Substitutions in a minibinder against a DUF2087 domain-containing protein

The target was a DUF2087 domain-containing protein from Actinomycetes.

Target sequence: MTQGQAGVDRARALADPASFDEIADPGLRRVLRAYLVRGRLPVVPRGGAKRSLLLAYLATAFEPGVRYPESEVNSIVGTWNPDVAALRRYLVDEGLLARQDSVYWRCGGWV

Starting binder sequence: MSSSSSEEDKLFDKNYSPFLKLYKLFQKILDEDDDDDDDDDDEVDEAYRDFKEFIFDAAKTASDLDDAFKKIKNYLKRFALRRRRRRR

Predicted complex (target, then binder):
């Protein structure tokens, strides 16, 4: 199993509605239920706080200590939305992923 | 509210690109009033939840794909009219 495939599996689990009931933070639960649709994220929330909460949650698809080539990041975030370039940019701009020479690694996110 | 199984999921997956365009249109309607303070607006979250529920109800009750998209587009038209009337 590649690290990219493990990330795809985690990405799908994160977007599964069964996972939302276990979220203690009611603000995050509300955002997940509003914006995740059958495992997809058709739009990213416009509010800065809502966006930050959602992206920090989704960043946990990436395992700390693992370096991902850009193609594997695309496979992981592509489970949620086809605009993979936008999702990569959001995750880097939020400080959840870092990037060098088209290699990414997790540097933030929820527990 | 009806949460049907894999048939609706397959319709959504096979047609995600046009559904995504409808979501982007919905987002534009919510943003058209150029309001300033929308960073903690629970109404926006509820509007997205209501739209999600409508999409899947329309997919379940429509006679075909074109009928489903027509229903959703009509919802968007009614939603946009209600938002304009709520503004003063």
């Amino acid at each position: 199993m590649t690290q990219g495939q493990a990330g795809v599996d985690r990405a799908r689990a994160l977007a599964d509605p069964a996972s939302f009931d276990e979220i203690a933070d009611p603000g995050l639960r509300r955002v997940l239920r509003a914006y995740l649709v059958r495992g997809r994220l058709p739009v990213v929330p416009r509010g800065g706080a809502k966006r930050s909460l959602l992206l920090a949650y989704l960043a946990t698809a990436f395992e700390p200590g693992v370096r991902y080539p850009e193609s594997e990041v695309n496979s992981i975030v592509g489970t949620w939305n086809p605009d993979v370039a936008a999702l990569r940019r959001y995750l880097v701009d939020e400080g959840l992923l870092a990037r060098q020479d088209s290699v990414y690694w997790r540097c933030g996110g929820w527990v | 509210m009806s949460s049907s199984s894999s048939e609706e999921d397959k319709l959504f997956d096979k047609n995600y690109s046009p559904f995504l365009k409808l979501y982007k249109l919905f987002q534009k309607i919510l943003d058209e009033d150029d309001d300033d303070d929308d960073d903690d607006d629970d109404e926006v979250d509820e509007a997205y939840r209501d739209f999600k529920e409508f999409i899947f109800d329309a997919a379940k009750t429509a006679s075909d794909l074109d009928d489903a998209f027509k229903k959703i587009k009509n919802y968007l038209k009614r939603f946009a009219l209600r938002r304009r009337r709520r503004r003063r």

All structures and binding effects here are computed predictions that would need confirmation by experiment.

The first candidate carried Asp41Met, in the binder's second helix, where the aspartate's backbone made a hydrogen bond to target Lys50. When it was introduced into the starting sequence, predicted binding was greatly weakened. The binder could no longer be placed reliably on the target. A backbone bond need not depend on the side chain, so the cause may have been the loss of negative charge near the lysine. The starting sequence remained the working design.

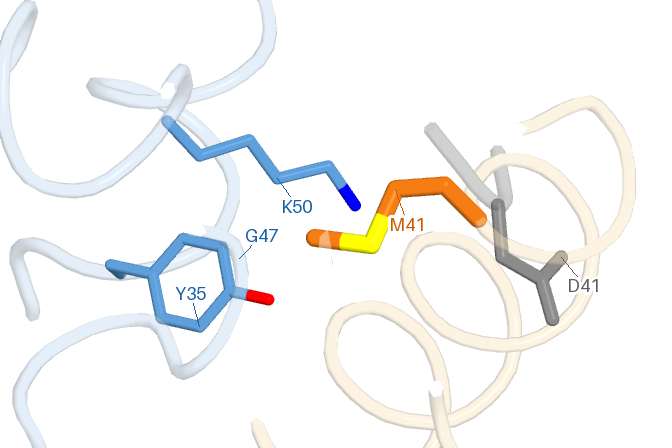
Asp41Met laid onto the earlier pose near target Tyr35, Gly47 and Lys50, with the old side chain gray, the new one orange and target residues blue. Each close-up shows one of several predicted models, with close polar atoms joined by dashes; the discussion ignores those that don't recur across predictions.

Tyr48Glu replaced a second-helix ring that rested against target Ala34, Tyr35 and Val43. Carrying it, the binder was predicted to be much weaker than the working design. No dependable binding mode emerged, probably because a charged carboxylate suited this nonpolar patch poorly and covered less of it. Tyr48 was kept.

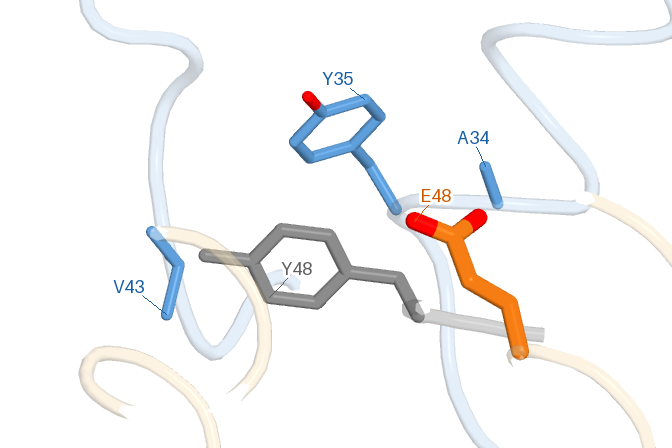
Tyr48Glu with target Ala34, Tyr35 and Val43.

Asp39Glu lengthened a residue in the binder's loop that had no consistent contact with the target. The result was no real shift in computed binding. The glutamate only grazed target Gly47, apparently too lightly to matter, and the substitution was not carried forward.

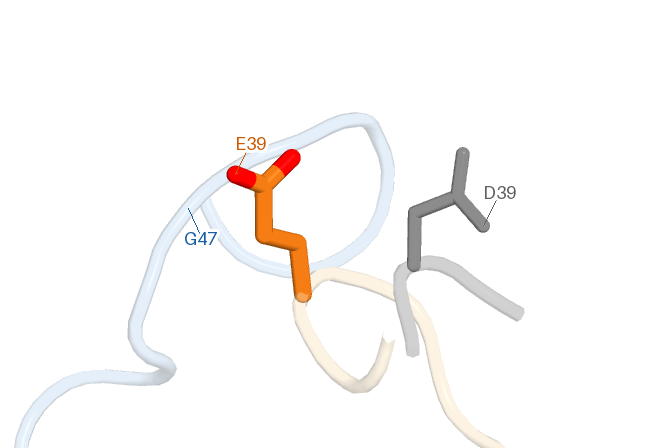
Asp39Glu with target Gly47.

The next candidate combined Tyr23Ile + Asp31Tyr. Tyr23, in the first helix, lay against target Val37 and Pro42, while Asp31, in the loop, touched target Arg46 and formed a salt bridge with it. The pair was highly unfavorable for predicted binding. The model found no convincing arrangement of the complex. Losing the ring, losing the salt bridge or both could have been responsible, and both substitutions were dropped.

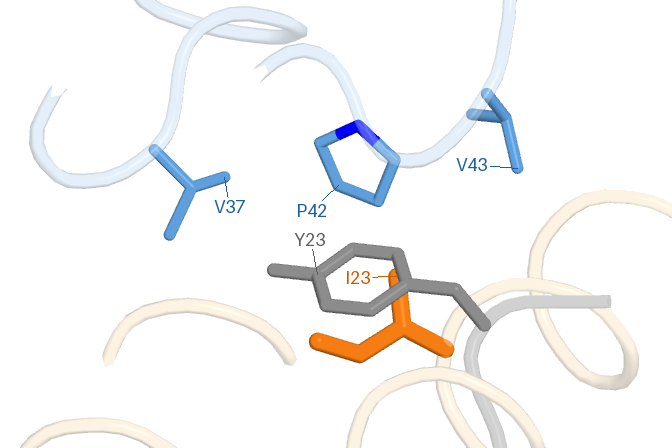
Tyr23Ile laid onto the earlier pose, with target Val37, Pro42 and Val43.

Tyr48Ile returned to the binder ring that covered target Ala34, Tyr35 and Val43. When it went into the working design, modelled binding fell sharply, and the binder's position became uncertain. Since a hydrophobic replacement fared poorly just as a charged one had, the patch seemed to need the reach and flat face of the tyrosine. Tyr48 stayed.

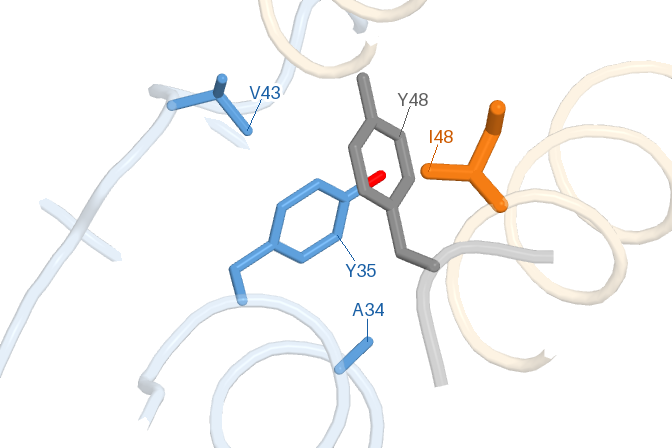
Tyr48Ile laid onto the earlier pose, with target Ala34, Tyr35 and Val43.

Tyr23Phe removed only the hydroxyl from the ring that met target Val37 and Pro42. With this substitution, the binder was expected to be stronger than the working design. Phenylalanine kept both partners, although elsewhere binder Glu8 lost its salt bridge to target Arg38. The contacts did not explain the gain, but a ring with no polar group to bury may have suited valine and proline better. This candidate became the working design.

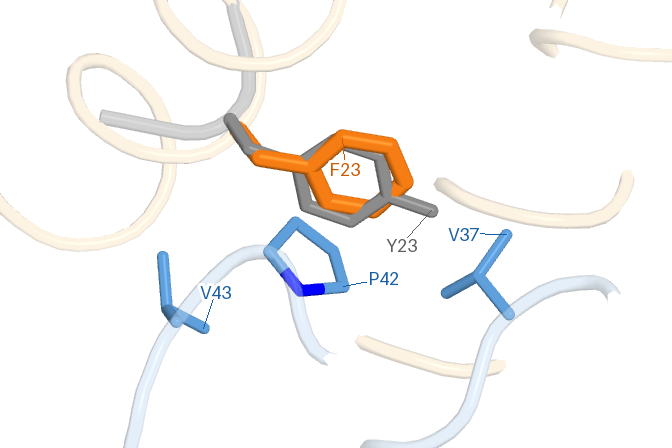
Tyr23Phe with target Val37, Pro42 and Val43.

Asp13Gln changed a first-helix residue that formed a salt bridge with target Arg40. It brought an improvement in predicted binding. The glutamine hydrogen bonded to Arg40 and to the backbone of target Arg38, and binder Tyr16 gained a hydrogen bond to the backbone of target Trp80. Longer than aspartate and able to donate as well as accept hydrogen bonds, glutamine probably fitted this target loop better even without a charge. It was carried forward.

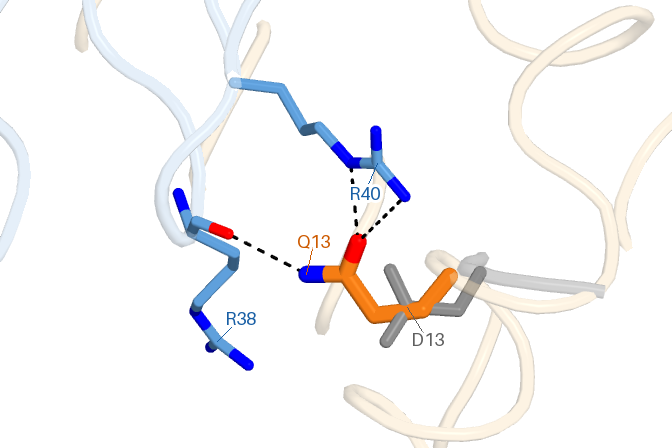
Asp13Gln with target Arg38 and Arg40.

Lys52Gln altered a second-helix residue that touched target Val37 and hydrogen bonded to the backbone of target Arg33 and Leu36. It was favorable for computed binding. The glutamine stayed against Val37 and now bonded to the backbone of Arg33 and Ala34, near the end of a target helix. A neutral amide could plausibly satisfy that backbone without bringing positive charge to an arginine-rich surface. Gln52 joined the working design.

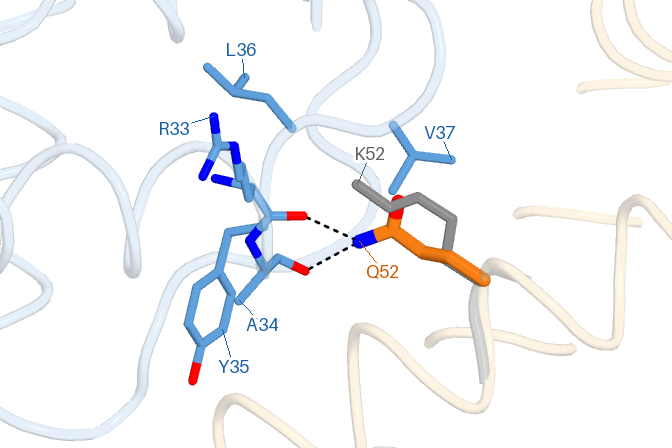
Lys52Gln with target Arg33, Ala34, Tyr35, Leu36 and Val37.

Tyr16Phe + Asp45Leu changed both binder helices. Tyr16 lay against target Arg40, Pro42 and Pro82 and bonded to the Trp80 backbone. Asp45 by then touched target Arg30 and Ala34, with salt bridges to Arg30 and Lys50. When the pair was introduced, predicted binding improved. Phe16 kept the ring's packing without the hydrogen bond, and Leu45 traded the salt bridges for a seat against target Arg30, Val31, Ala34 and Tyr35.

The binder's loop also changed its grip: Asp31 let go of target Arg46, while Glu32 settled against that arginine and hydrogen bonded to its backbone and to target Tyr35. Added nonpolar burial may have outweighed the lost polar bonds, but neither substitution was tested alone, so neither could be given the credit. Both were carried forward.

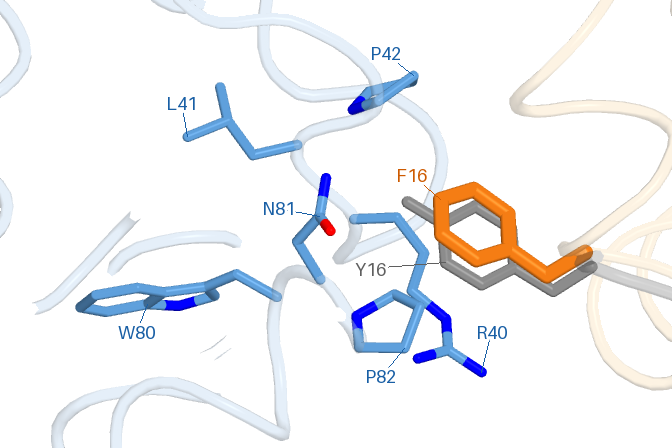
Tyr16Phe with target Arg40, Leu41, Pro42, Trp80, Asn81 and Pro82.

Leu20Trp enlarged a first-helix side chain that touched target Pro82. Carrying it, the binder was modelled as far weaker than the working design. The tryptophan reached target Arg40, Leu41, Pro42, Asn81 and Pro82, but binder Phe16 lost Pro82, and binder Glu32 lost its hydrogen bonds as Asp31 returned to target Arg46. The bulky ring seemed to have wedged into limited space and disturbed the fit elsewhere, despite its wider contact. Leu20 was kept.

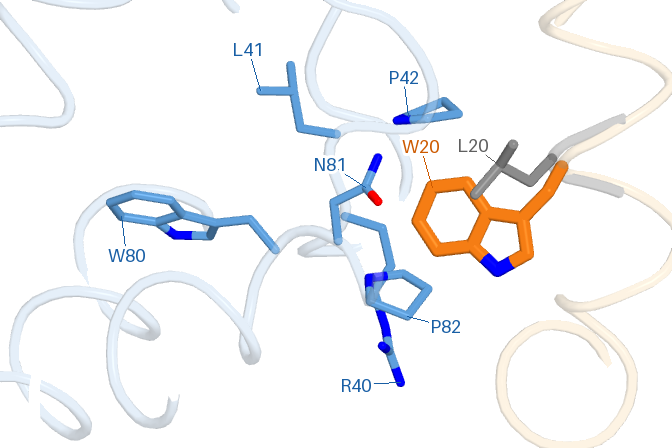
Leu20Trp with target Arg40, Leu41, Pro42, Trp80, Asn81 and Pro82.

Leu20Ala shrank the same leucine beside target Pro82. This produced no appreciable shift in predicted binding. The alanine touched target Pro42 instead, while binder Phe16 reached target Asn81 and binder Lys24 reached target Val43. Small adjustments apparently made up for the missing atoms, suggesting that this position tolerated less bulk more readily than more. The working design was unchanged.

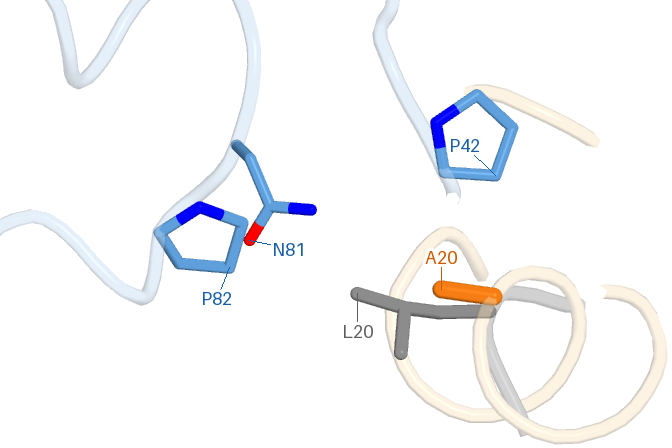
Leu20Ala with target Pro42, Asn81 and Pro82.

Glu8Lys reversed a charge early in the first helix, where the glutamate now only brushed target Arg38. It was unfavorable for computed binding. The lysine had no lasting contact with the target, though binder Gln13 gained some packing against target Arg40. Repulsion between the lysine and Arg38, which would not require direct contact, was a likely cause. The substitution was discarded.

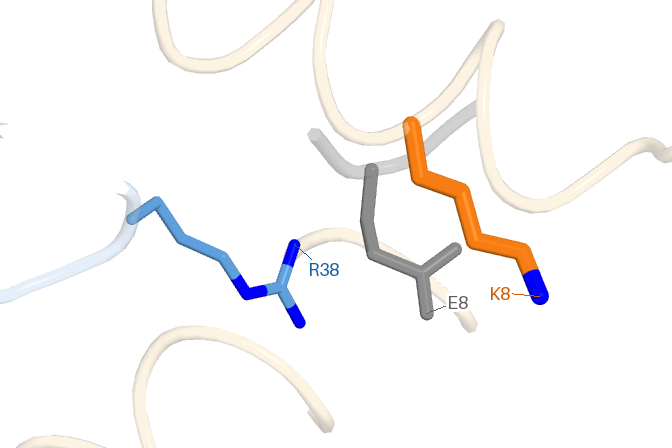
Glu8Lys with target Arg38.

Asp42Trp replaced a second-helix residue that formed a salt bridge with target Arg30. When it was introduced, predicted binding was left essentially unchanged. The tryptophan lay against the same arginine, and that contact perhaps made up for the lost charge pair. Asp42 was retained.

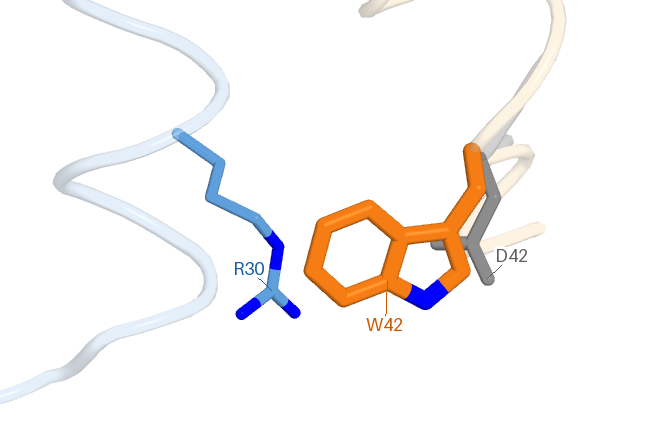
Asp42Trp with target Arg30.

Phe23Ala removed the binder ring lying against target Val37 and Pro42. With alanine there, the binder was expected to be much weaker than the working design, and no trustworthy complex was obtained. A methyl group presumably left the nonpolar patch uncovered. Taken with the Tyr23Phe result, this pointed to the ring as the useful part of the residue, and Phe23 stayed.

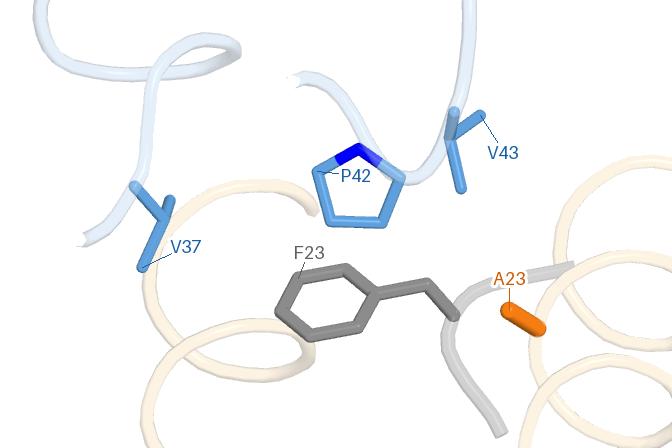
Phe23Ala with target Val37, Pro42 and Val43.

Glu8Gln neutralized the binder glutamate that grazed target Arg38. What followed was no meaningful shift in modelled binding. The glutamine made the same faint contact. The negative charge therefore seemed dispensable, and the earlier decline with lysine more likely came from adding a positive one. Glu8 was left in place.

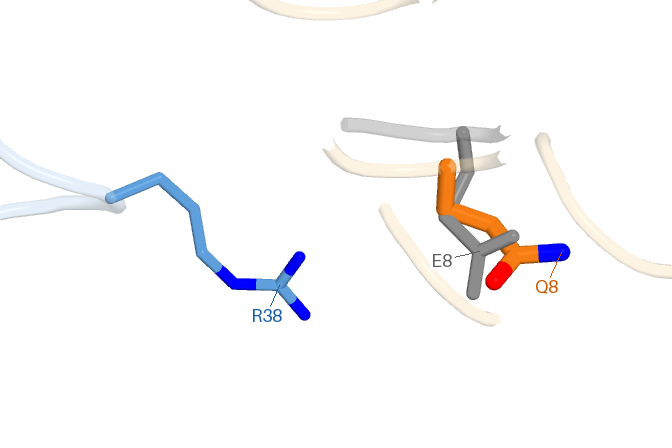
Glu8Gln with target Arg38.

Phe12Trp enlarged a first-helix ring that sat against target Val37, Arg38 and Arg40. It was about neutral for predicted binding. Tryptophan kept those partners and added hydrogen bonding to the backbone of Val37 and Arg38, while binder Arg49 lost its contact with target Ala34. The gain and loss may have offset each other, and either aromatic appeared to serve. Phe12 was kept.

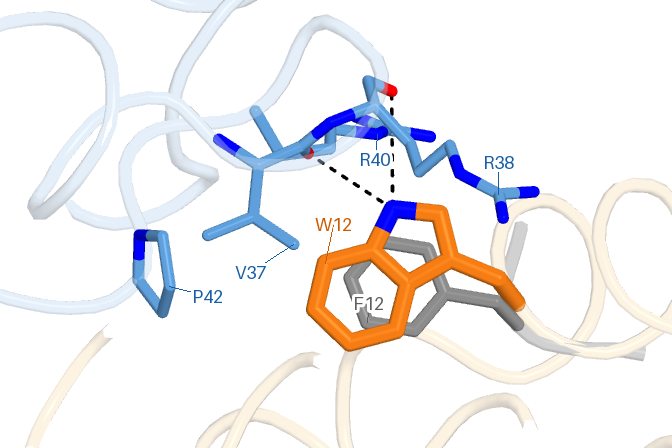
Phe12Trp with target Val37, Arg38, Arg40 and Pro42.

Another candidate carried Glu32Asp + Phe56Tyr. Glu32, in the binder's loop, lay against target Arg46 and hydrogen bonded to its backbone and to target Tyr35. Phe56, in the second helix, met target Val37 and Arg38. When both went into the working design, predicted binding was greatly weakened, and the binder had no well-defined placement. Aspartate may have been too short to keep the hydrogen bonds, or the new hydroxyl may have fitted poorly beside Val37; the two effects could not be separated. Neither substitution was kept.

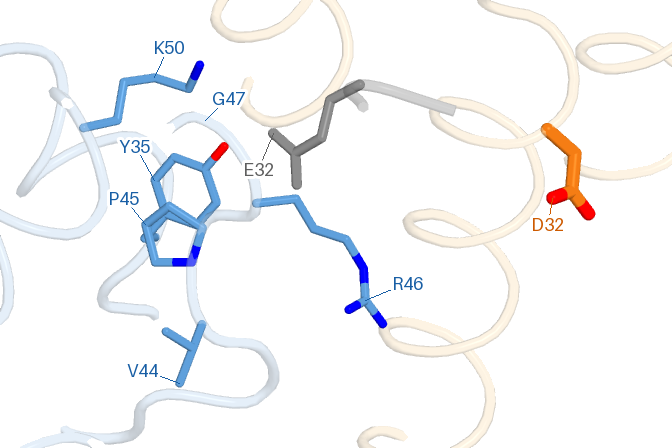
Glu32Asp laid onto the earlier pose, with target Tyr35, Val44, Pro45, Arg46, Gly47 and Lys50.

The best design overall carried Asp13Gln + Tyr16Phe + Tyr23Phe + Asp45Leu + Lys52Gln. It was predicted to bind far better than the starting sequence, and its interface was modelled with confidence.

Final binder sequence: MSSSSSEEDKLFQKNFSPFLKLFKLFQKILDEDDDDDDDDDDEVLEAYRDFQEFIFDAAKTASDLDDAFKKIKNYLKRFALRRRRRRR

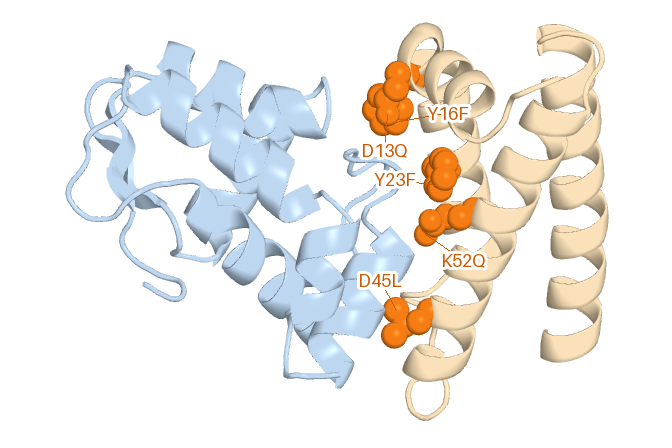
The whole final complex, with the target pale blue, the binder pale orange and the side chains that differ from the start as orange spheres.

Taken together, the predictions favored a binder that covered the target's nonpolar patches with aromatic rings. The clearest cases were binder Phe23 against target Val37 and Pro42, and binder Tyr48 against target Ala34, Tyr35 and Val43, where smaller replacements fared badly. Binder Phe12 and Phe56 flanked target Val37 and Arg38, with tryptophan also acceptable at position 12. Phe16 over the target's prolines and Leu45 against its helix extended this surface, although they were favored only as a pair. Position 20 accepted leucine or alanine.

Around that core, the predictions favored glutamine at binder positions 13 and 52, where an amide could hydrogen bond to the target's backbone. The final model also held binder Asp9, Glu32, Asp41 and Asp42 against target Arg38, Arg46, Lys50 and Arg30, respectively. Of these, Asp41 looked worth preserving, Asp42 could give way to tryptophan, and Glu32 was changed only alongside Phe56, leaving reason for caution at both. The changes to avoid, on this computed evidence, were removing the ring at position 23 or 48, crowding position 20, putting methionine at position 41, and placing a positive charge at position 8 near target Arg38.